Target, leucine-responsive regulatory protein: MTEIGLDRTDRKILAELQRDGRLSNQELAERVSLSPSPCLRRVRRLEEQGYIKRYAALVDAKKVGLGLLAYVTIRLNKHVGGSHAPMADFHSDVQLWPEVVECYAMSGDMDYLLRIQVEDLAHFSRFAMDTLMLHPAVVDMKSFFALQQIKETTELRV

Starting binder: MSREEKEDDFKEVLRAFLAEALEYLEEGGGGGDKKIILKIVNKLLHAFFKEFLEYRRLKRRRRRQ

Here is the predicted structure of the unmutated complex.
């Protein structure tokens, strides 16, 4: 169903580029049954309109030595000393932590969910103990190690 | 014992345990053993998280009063 101004060809372009963002324009045009010029104009429009946010390489974490994936849930104290904005302080601080690759404000009993990609348990321990647990706003924390990655995809069905 | 010394001792014990668990995980390598060890480590971590954060919470509350 087209709800936001995408036609069938636009959806095919998005599908192909999500699978291989390094396709040349000629290769992409062939796959979506367009000549190169109209294909390029559609890709540029999709980029300009924000349907394509950015292009990036996906790195195999284990091959680069980051073999431990953990998720951490955190609850914050709303008032820390005289601070009015412990959540804003946490948001700023999390941007600085390379161990954290995703962070979400959550509905429910815990305030945040962090996706953490690190080398091993020793690395996780240092980060948890020396950064997360010492952060002044943190009052509850739980960790969950990923034992096996069953499915991973960045592809959205369009 | 000061608050910082108590917290440092707590961290040192946890780091020593995790270093031993890491060494075993590297030597064992087996999927079943790795999963079991990580589950045990995680349960211990949750207990440590709970105790450390409660201790710090009580100390921060007392310091601010």
């Amino acid at each position: 169903m087209t709800e936001i101004g995408l036609d069938r060809t636009d959806r095919k372009i998005l599908a192909e580029l999500q699978r291989d963002g390094r396709l040349s324009n000629q290769e992409l045009a062939e796959r979506v049954s367009l000549s190169p010029s109209p294909c390029l104009r559609r890709v540029r429009r999709l980029e300009e309109q924000g349907y394509i946010k950015r292009y990036a390489a996906l790195v195999d974490a284990k091959k680069v030595g980051l073999g431990l994936l953990a998720y951490v849930t955190i609850r914050l104290n709303k008032h820390v000393g005289g601070s009015h904005a412990p959540m804003a302080d946490f948001h700023s601080d999390v941007q600085l932590w390379p161990e954290v690759v995703e962070c979400y404000a959550m509905s429910g009993d815990m305030d945040y969910l962090l996706r953490i990609q690190v080398e091993d348990l020793a690395h996780f321990s240092r980060f948890a103990m020396d950064t997360l647990m010492l952060h002044p706003a943190v009052v509850d924390m739980k960790s969950f190690f990923a034992l096996q990655q069953i499915k991973e995809t960045t592809e959205l069905r369009v | 014992m000061s608050r910082e010394e108590k917290e440092d001792d707590f961290k040192e014990v946890l780091r020593a345990f995790l270093a031993e668990a890491l060494e075993y995980l590297e030597e064992g390598g087996g999927g079943g053993d790795k999963k079991i060890i990580l589950k045990i480590v995680n349960k211990l971590l949750h207990a440590f998280f709970k105790e450390f954060l409660e201790y710090r919470r009580l100390k921060r509350r007392r310091r601010r009063q």

The target site comprises a helical stretch from Leu121 to Met133, a strand from Val139 to Phe145, and neighboring loops. The binder meets it with two helices. Throughout, residues numbered up to 65 are the binder's, and higher numbers are the target's. All structures and binding outcomes here are computed predictions, not laboratory measurements.

Q: Round 1 makes Leu14→Asn in the first helix and Phe49→Ser in the second. Leu14 rests on Met129, and Phe49 on Ala128, Met133 and Met141. What happens?

A: The variant scores below the starting design, which remains the running best. No reliable pose emerges. Replacing two hydrophobic side chains with small polar ones probably removes too much packing.

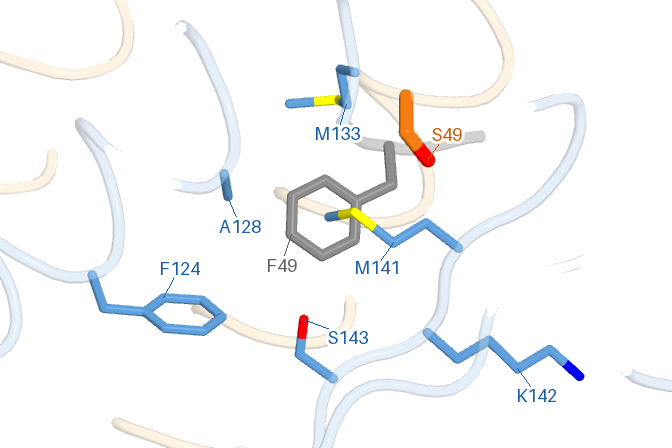
Phe49→Ser near Ala128, Met133 and Met141, with the old side chain gray, the new one orange and target residues blue. Dashes in these pictures mark polar contacts in a single prediction; only those that persist from model to model count as bonds in the text.

Q: Round 2 tries Leu14→Val, beside Met129, and Leu53→Tyr, where the second helix lies against Val138, Val139 and Asp140. How does it compare?

A: It scores about level with the running best and is dropped. Val14 still touches Met129. Tyr53 adds Met141 and a hydrogen bond to the Met133 backbone, without a clear net benefit.

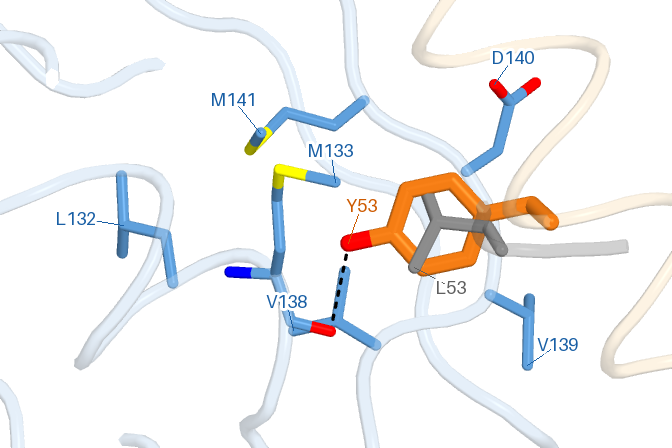
Leu53→Tyr with Met133 and Val138 through Met141.

Q: Round 3 pairs Lys11→Arg with Leu53→Phe. Lys11, in the first helix, touches Met129 and forms a salt bridge with Asp130; Leu53 covers Val138 through Asp140. What follows?

A: The pair scores above the running best and is kept. Arg11 retains the salt bridge and trades Met129 for Leu134, while Phe53 adds Met133 and Met141. Broader nonpolar contact may help, though either change could be responsible.

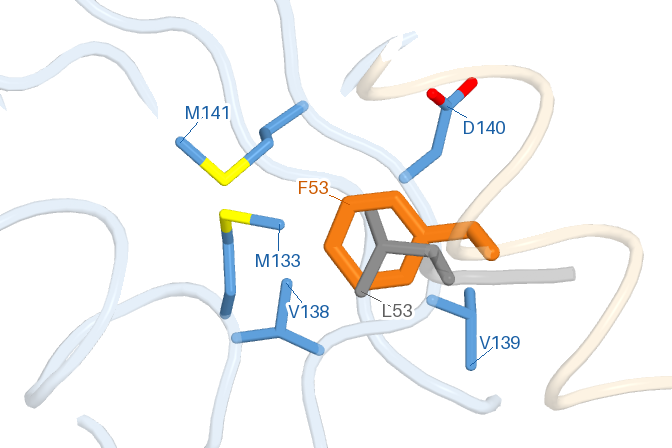
Leu53→Phe with Met133, Val138, Val139 and Met141.

Q: Round 4 makes only His46→Asn, in the second helix. His46 leans on Lys142 and hydrogen-bonds to the Ser143 backbone. What is the effect?

A: Asn46 scores above the running best and is carried forward. It preserves both contacts and adds another hydrogen bond to Ser143. A compact amide, able to both donate and accept, seems well matched to this polar part of the strand.

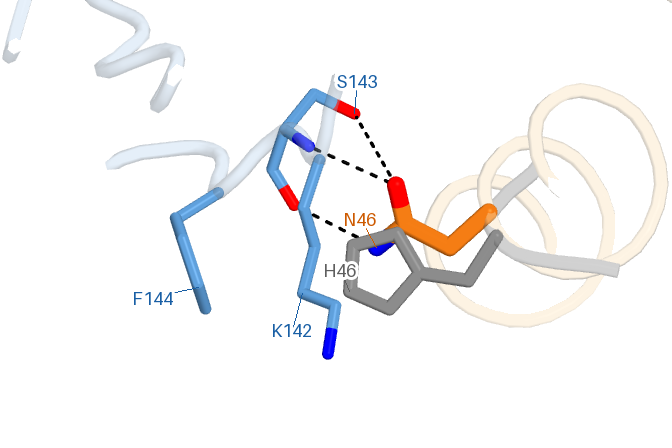
His46→Asn beside Lys142 and Ser143.

Q: Round 5 combines Leu22→Asn, Glu26→Lys and Phe53→Leu. In the first helix, Leu22 touches Ala122, and Glu26 lies near the similarly charged Asp120. Phe53 covers Met133 and Val138 through Met141. Where does this land?

A: It scores above the running best, and all three changes stay. Asn22 hydrogen-bonds to Asp120 and the Leu121 backbone, Lys26 forms a salt bridge with Asp120, and Leu53 keeps the ring's partners. Complementing Asp120 instead of repelling it is a plausible explanation, though no change is isolated.

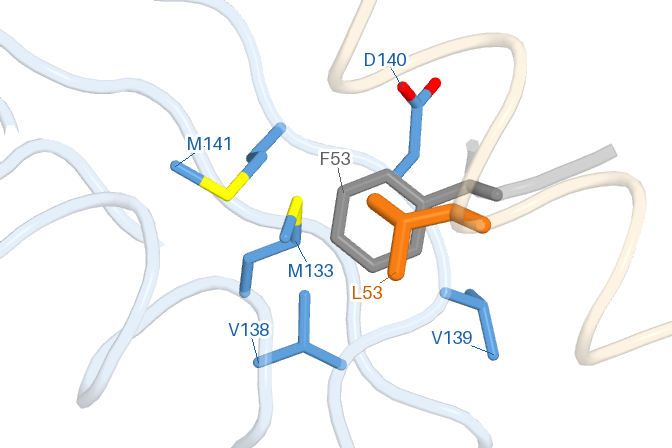
Phe53→Leu with Met133 and Val138 through Met141.

Q: Round 6 tests Arg11→Ala and Phe52→Leu. Arg11 now only grazes Met129, Asp130 and Leu134, while Phe52, in the second helix, sits on Met133 and Leu134. What results?

A: The running best holds, as the variant scores below it. Ala11 has no persistent contact, and Leu52 loses Leu134. The shorter side chains probably leave this end of the target helix less covered.

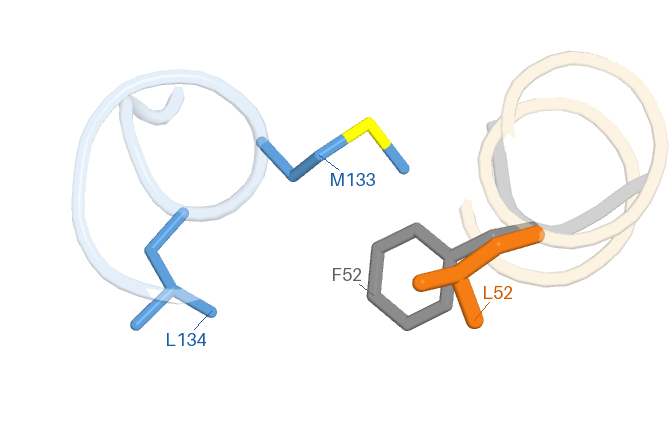
Phe52→Leu near Met133 and Leu134.

Q: Round 7 brings Phe49→Trp and Arg56→Leu. Phe49 lies against Ala128, Met133 and Met141. Arg56, farther along the helix, hydrogen-bonds to the backbone of Met133, Leu134, His135 and Val138. How does it fare?

A: It scores below the running best and is discarded. Trp49 gains Phe124, Met129 and a hydrogen bond to Ser143, but Leu56 merely rests on Met133 and Leu134. Losing arginine's hydrogen bonds may outweigh the added packing, or tryptophan may itself fit poorly.

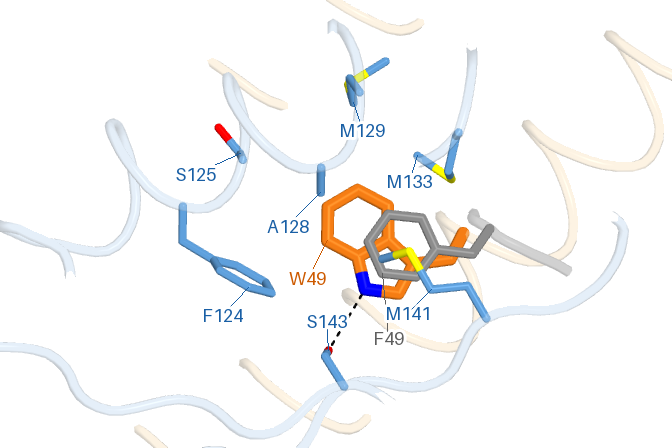
Phe49→Trp among Phe124, Ala128, Met129, Met133, Met141 and Ser143.

Q: Round 8 makes Phe49→Leu alone, at the same patch of Ala128, Met133 and Met141. What does that do?

A: Leucine scores below phenylalanine, so Phe49 stays. Leu49 reaches both methionines but misses Ala128. Hydrophobicity alone appears insufficient: the ring's size and shape probably matter too.

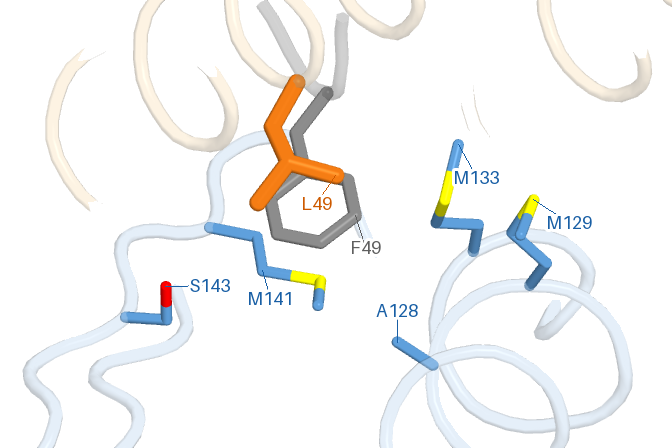
Phe49→Leu near Ala128, Met133 and Met141.

Q: Round 9 applies Leu14→Met, Leu38→Phe and Leu53→Glu. Leu14 touches Met129; Leu38, in the second helix, nestles among Leu68, Leu121, Phe145 and Leu147; Leu53 spans Met133 and Val138 through Met141. What happens?

A: The trio scores far below the running best and is dropped. Met14 keeps Met129, Phe38 loses Leu121, and Glu53 retains only Val139. A carboxylate on a largely nonpolar patch beside Asp140 is the likeliest liability, though the others may contribute.

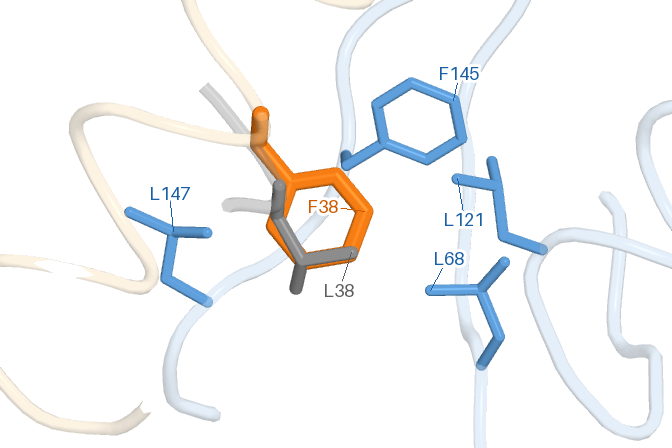
Leu38→Phe among Leu68, Leu121, Phe145 and Leu147.

Q: Round 10 tries Phe52→Tyr, over Met133 and Leu134, and Arg64→Lys, near the binder's C-terminus, where arginine just brushes Asn77. How does it compare?

A: The two designs score about the same, and the running best stands. Tyr52 keeps both partners, while Lys64 has no lasting contact. The shared six-membered ring seems sufficient at position 52.

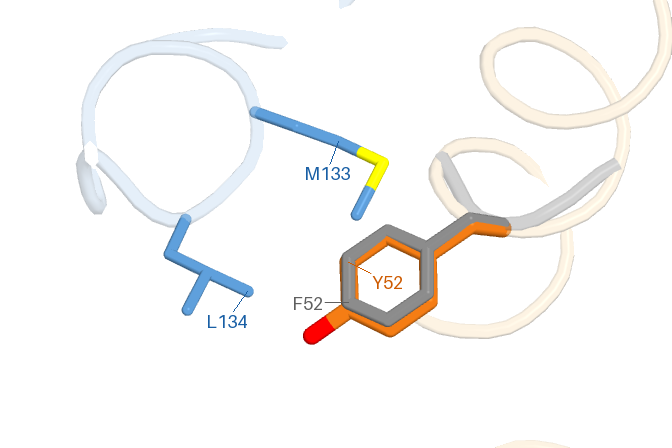
Phe52→Tyr beside Met133 and Leu134.

Q: Round 11 makes Leu14→Lys, Leu38→Ala and Arg64→Asn. Leu14 contacts Met129, Leu38 meets Leu68, Leu121, Phe145 and Leu147, and Arg64 skims Asn77. What follows?

A: Scoring far below the running best, the variant is set aside. Lys14 still touches Met129, Ala38 hardly reaches Phe145 and Leu147, and Asn64 makes no stable contact. A hollow at position 38 could be costly, as could a charge beside Met129.

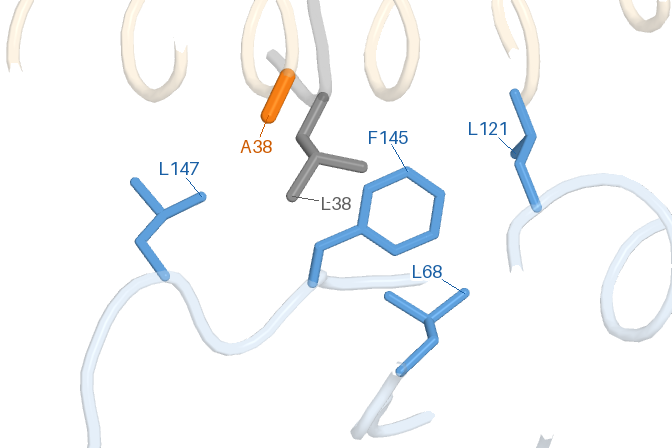
Leu38→Ala near Leu68, Leu121, Phe145 and Leu147.

Q: Round 12 pairs Leu14→Arg, next to Met129, with Phe52→Trp, next to Met133 and Leu134. What is the effect?

A: It scores below the running best, and neither change stays. Arg14 keeps Met129 and hydrogen-bonds to Ser125, but Trp52 loses Leu134, and the binder's Arg15 loses its salt bridge with Asp130. The larger side chains may disturb the surrounding fit.

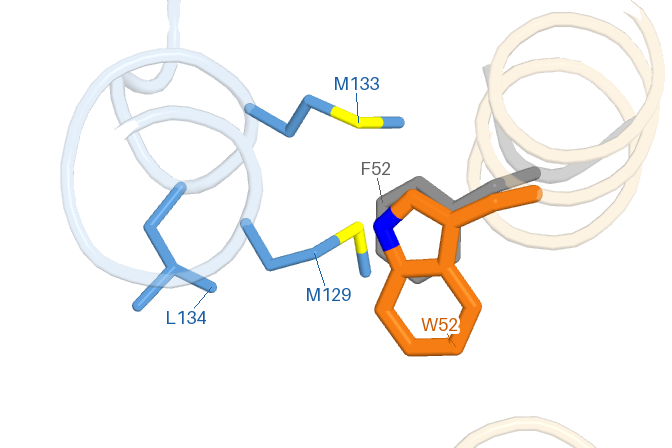
Phe52→Trp near Met129, Met133 and Leu134.

Q: Round 13 tests Leu38→Ile and Leu53→Ile. Leu38 touches Leu68, Leu121, Phe145 and Leu147; Leu53 touches Met133 and Val138 through Met141. Where does this land?

A: The isoleucines score below the running best and are dropped. Ile38 retains only Phe145 and Leu147, and Ile53 only Val139 and Asp140. Isoleucine branches closer to the backbone, which probably limits its reach and also suits a helix less well.

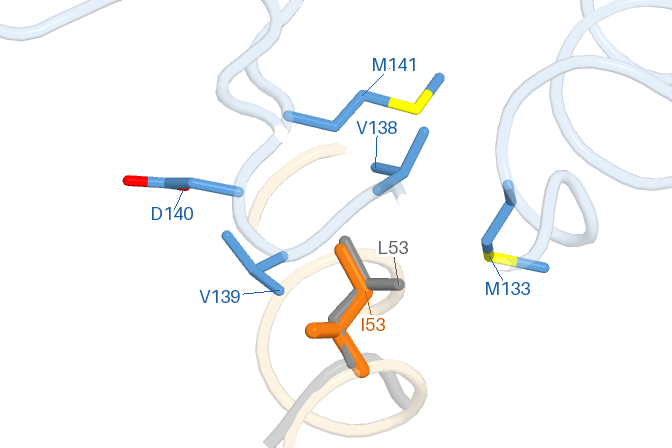
Leu53→Ile with Met133 and Val138 through Met141.

Q: Round 14 makes Ala21→Val in the first helix and Val41→Ala in the second. Ala21 scarcely meets Leu121, while Val41 contacts Leu121 and Phe145. What results?

A: This scores above the running best and replaces it. Val21 now presses on Leu121; Ala41 keeps Leu121 but gives up Phe145. Shifting bulk between the helices may seat Leu121 better, although the binder's Leu38 stops touching it.

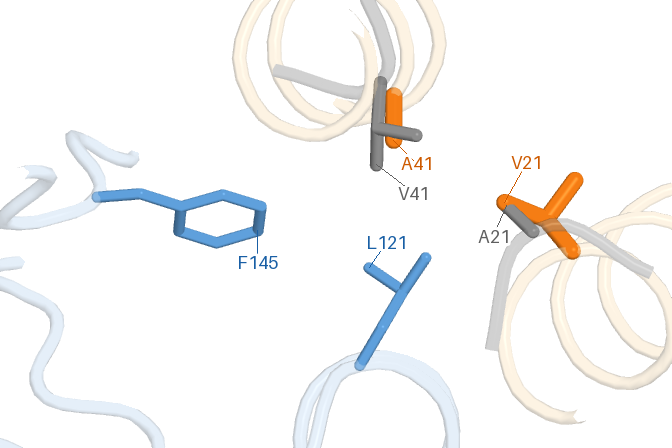
Val41→Ala and Ala21→Val with Leu121 and Phe145.

Q: Round 15 tries Glu7→Phe and Leu18→Met, both in the first helix. Glu7 has no consistent target contact, and Leu18 lightly brushes Leu121 and Ser125. How does it fare?

A: Both changes are kept, since the pair scores above the running best. Met18 settles against Leu121 and Ser125, perhaps because its flexible chain reaches farther. Phe7 remains without a steady partner, so contacts do not explain any part it plays.

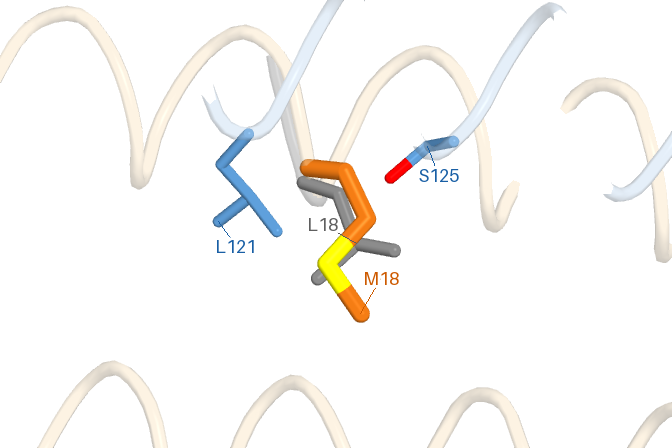
Leu18→Met beside Leu121 and Ser125.

Q: Round 16 combines Leu14→His, Arg15→Ile and Arg56→Lys. Leu14 touches Met129, Arg15 leans on Arg126 and pairs with Asp130, and Arg56 hydrogen-bonds to the backbone of Leu134, His135 and Val138. What happens?

A: The combination scores far below the running best and is discarded. His14 keeps Met129. Ile15 touches Arg126 and Met129 but cannot form the salt bridge, a plausible cost. Lys56 bonds to the backbone of Met133, His135 and Val138, though perhaps less effectively than arginine's broad head group.

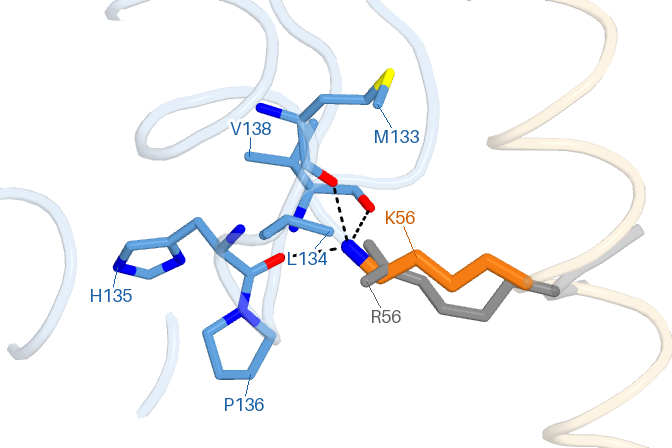
Arg56→Lys near Met133, Leu134, His135 and Val138.

Q: Round 17 makes Leu25→Ile, Phe52→Leu and Arg56→Lys. Leu25, in the first helix, has no regular target contact. Phe52 covers Met133 and Leu134, and Arg56 bonds to the Leu134, His135 and Val138 backbone. How does it compare?

A: It scores below the running best and is dropped. Ile25 stays clear of the target, Leu52 trades Leu134 for Met129, and Lys56 again bonds to Met133 in place of Leu134. Weaker engagement of Leu134 may be the cause.

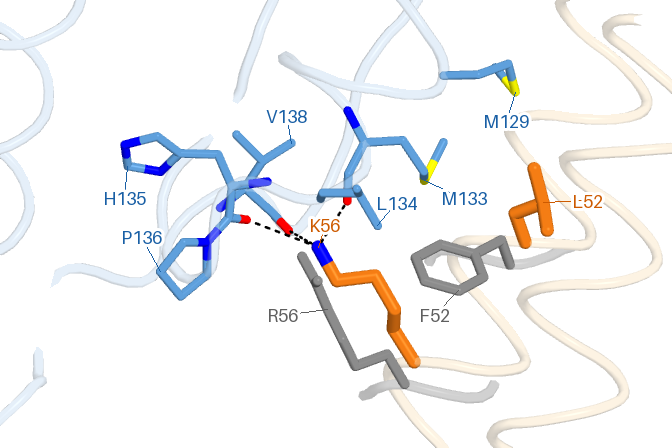
Arg56→Lys and Phe52→Leu with Met129, Met133, Leu134, His135 and Val138.

The overall best is the round 15 design: MSREEKFDDFREVLRAFMAEVNEYLKEGGGGGDKKIILKIANKLLNAFFKEFLEYRRLKRRRRRQ

It scores far above the start, with a confidently predicted interface. It carries Glu7→Phe, Lys11→Arg, Leu18→Met, Ala21→Val, Leu22→Asn, Glu26→Lys, Val41→Ala and His46→Asn.

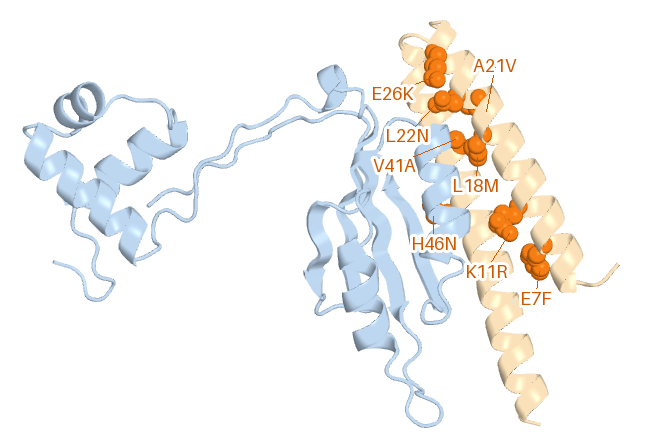
The final complex, with the target pale blue, the binder pale orange and side chains that differ from the start as orange spheres.

The predictions favor a hydrophobic core shaped to this target. That means Phe49 against Ala128, Met133 and Met141; phenylalanine or tyrosine at 52 over Met133 and Leu134; leucine or phenylalanine at 53 along the strand; and Leu38 against Phe145 and Leu147. Met18, Val21 and Ala41 surround Leu121, while Leu14, Leu45 and Phe48 cover Met129.

Around that core, they favor Asn42 and Asn46 hydrogen-bonding to Ser143, Arg11 and Arg15 pairing with Asp130, and Arg56 gripping the loop backbone. Near Asp120 they favor Asn22 and lysine over glutamate at 26, although the Lys26 salt bridge is absent from the final model.

They disfavor smaller residues at 49. With less certainty, because these changes came in groups, they also argue against alanine at 38, glutamate at 53, isoleucine at 38 or 53, leucine or tryptophan at 52, polar residues at 14, and replacing Arg15 or Arg56.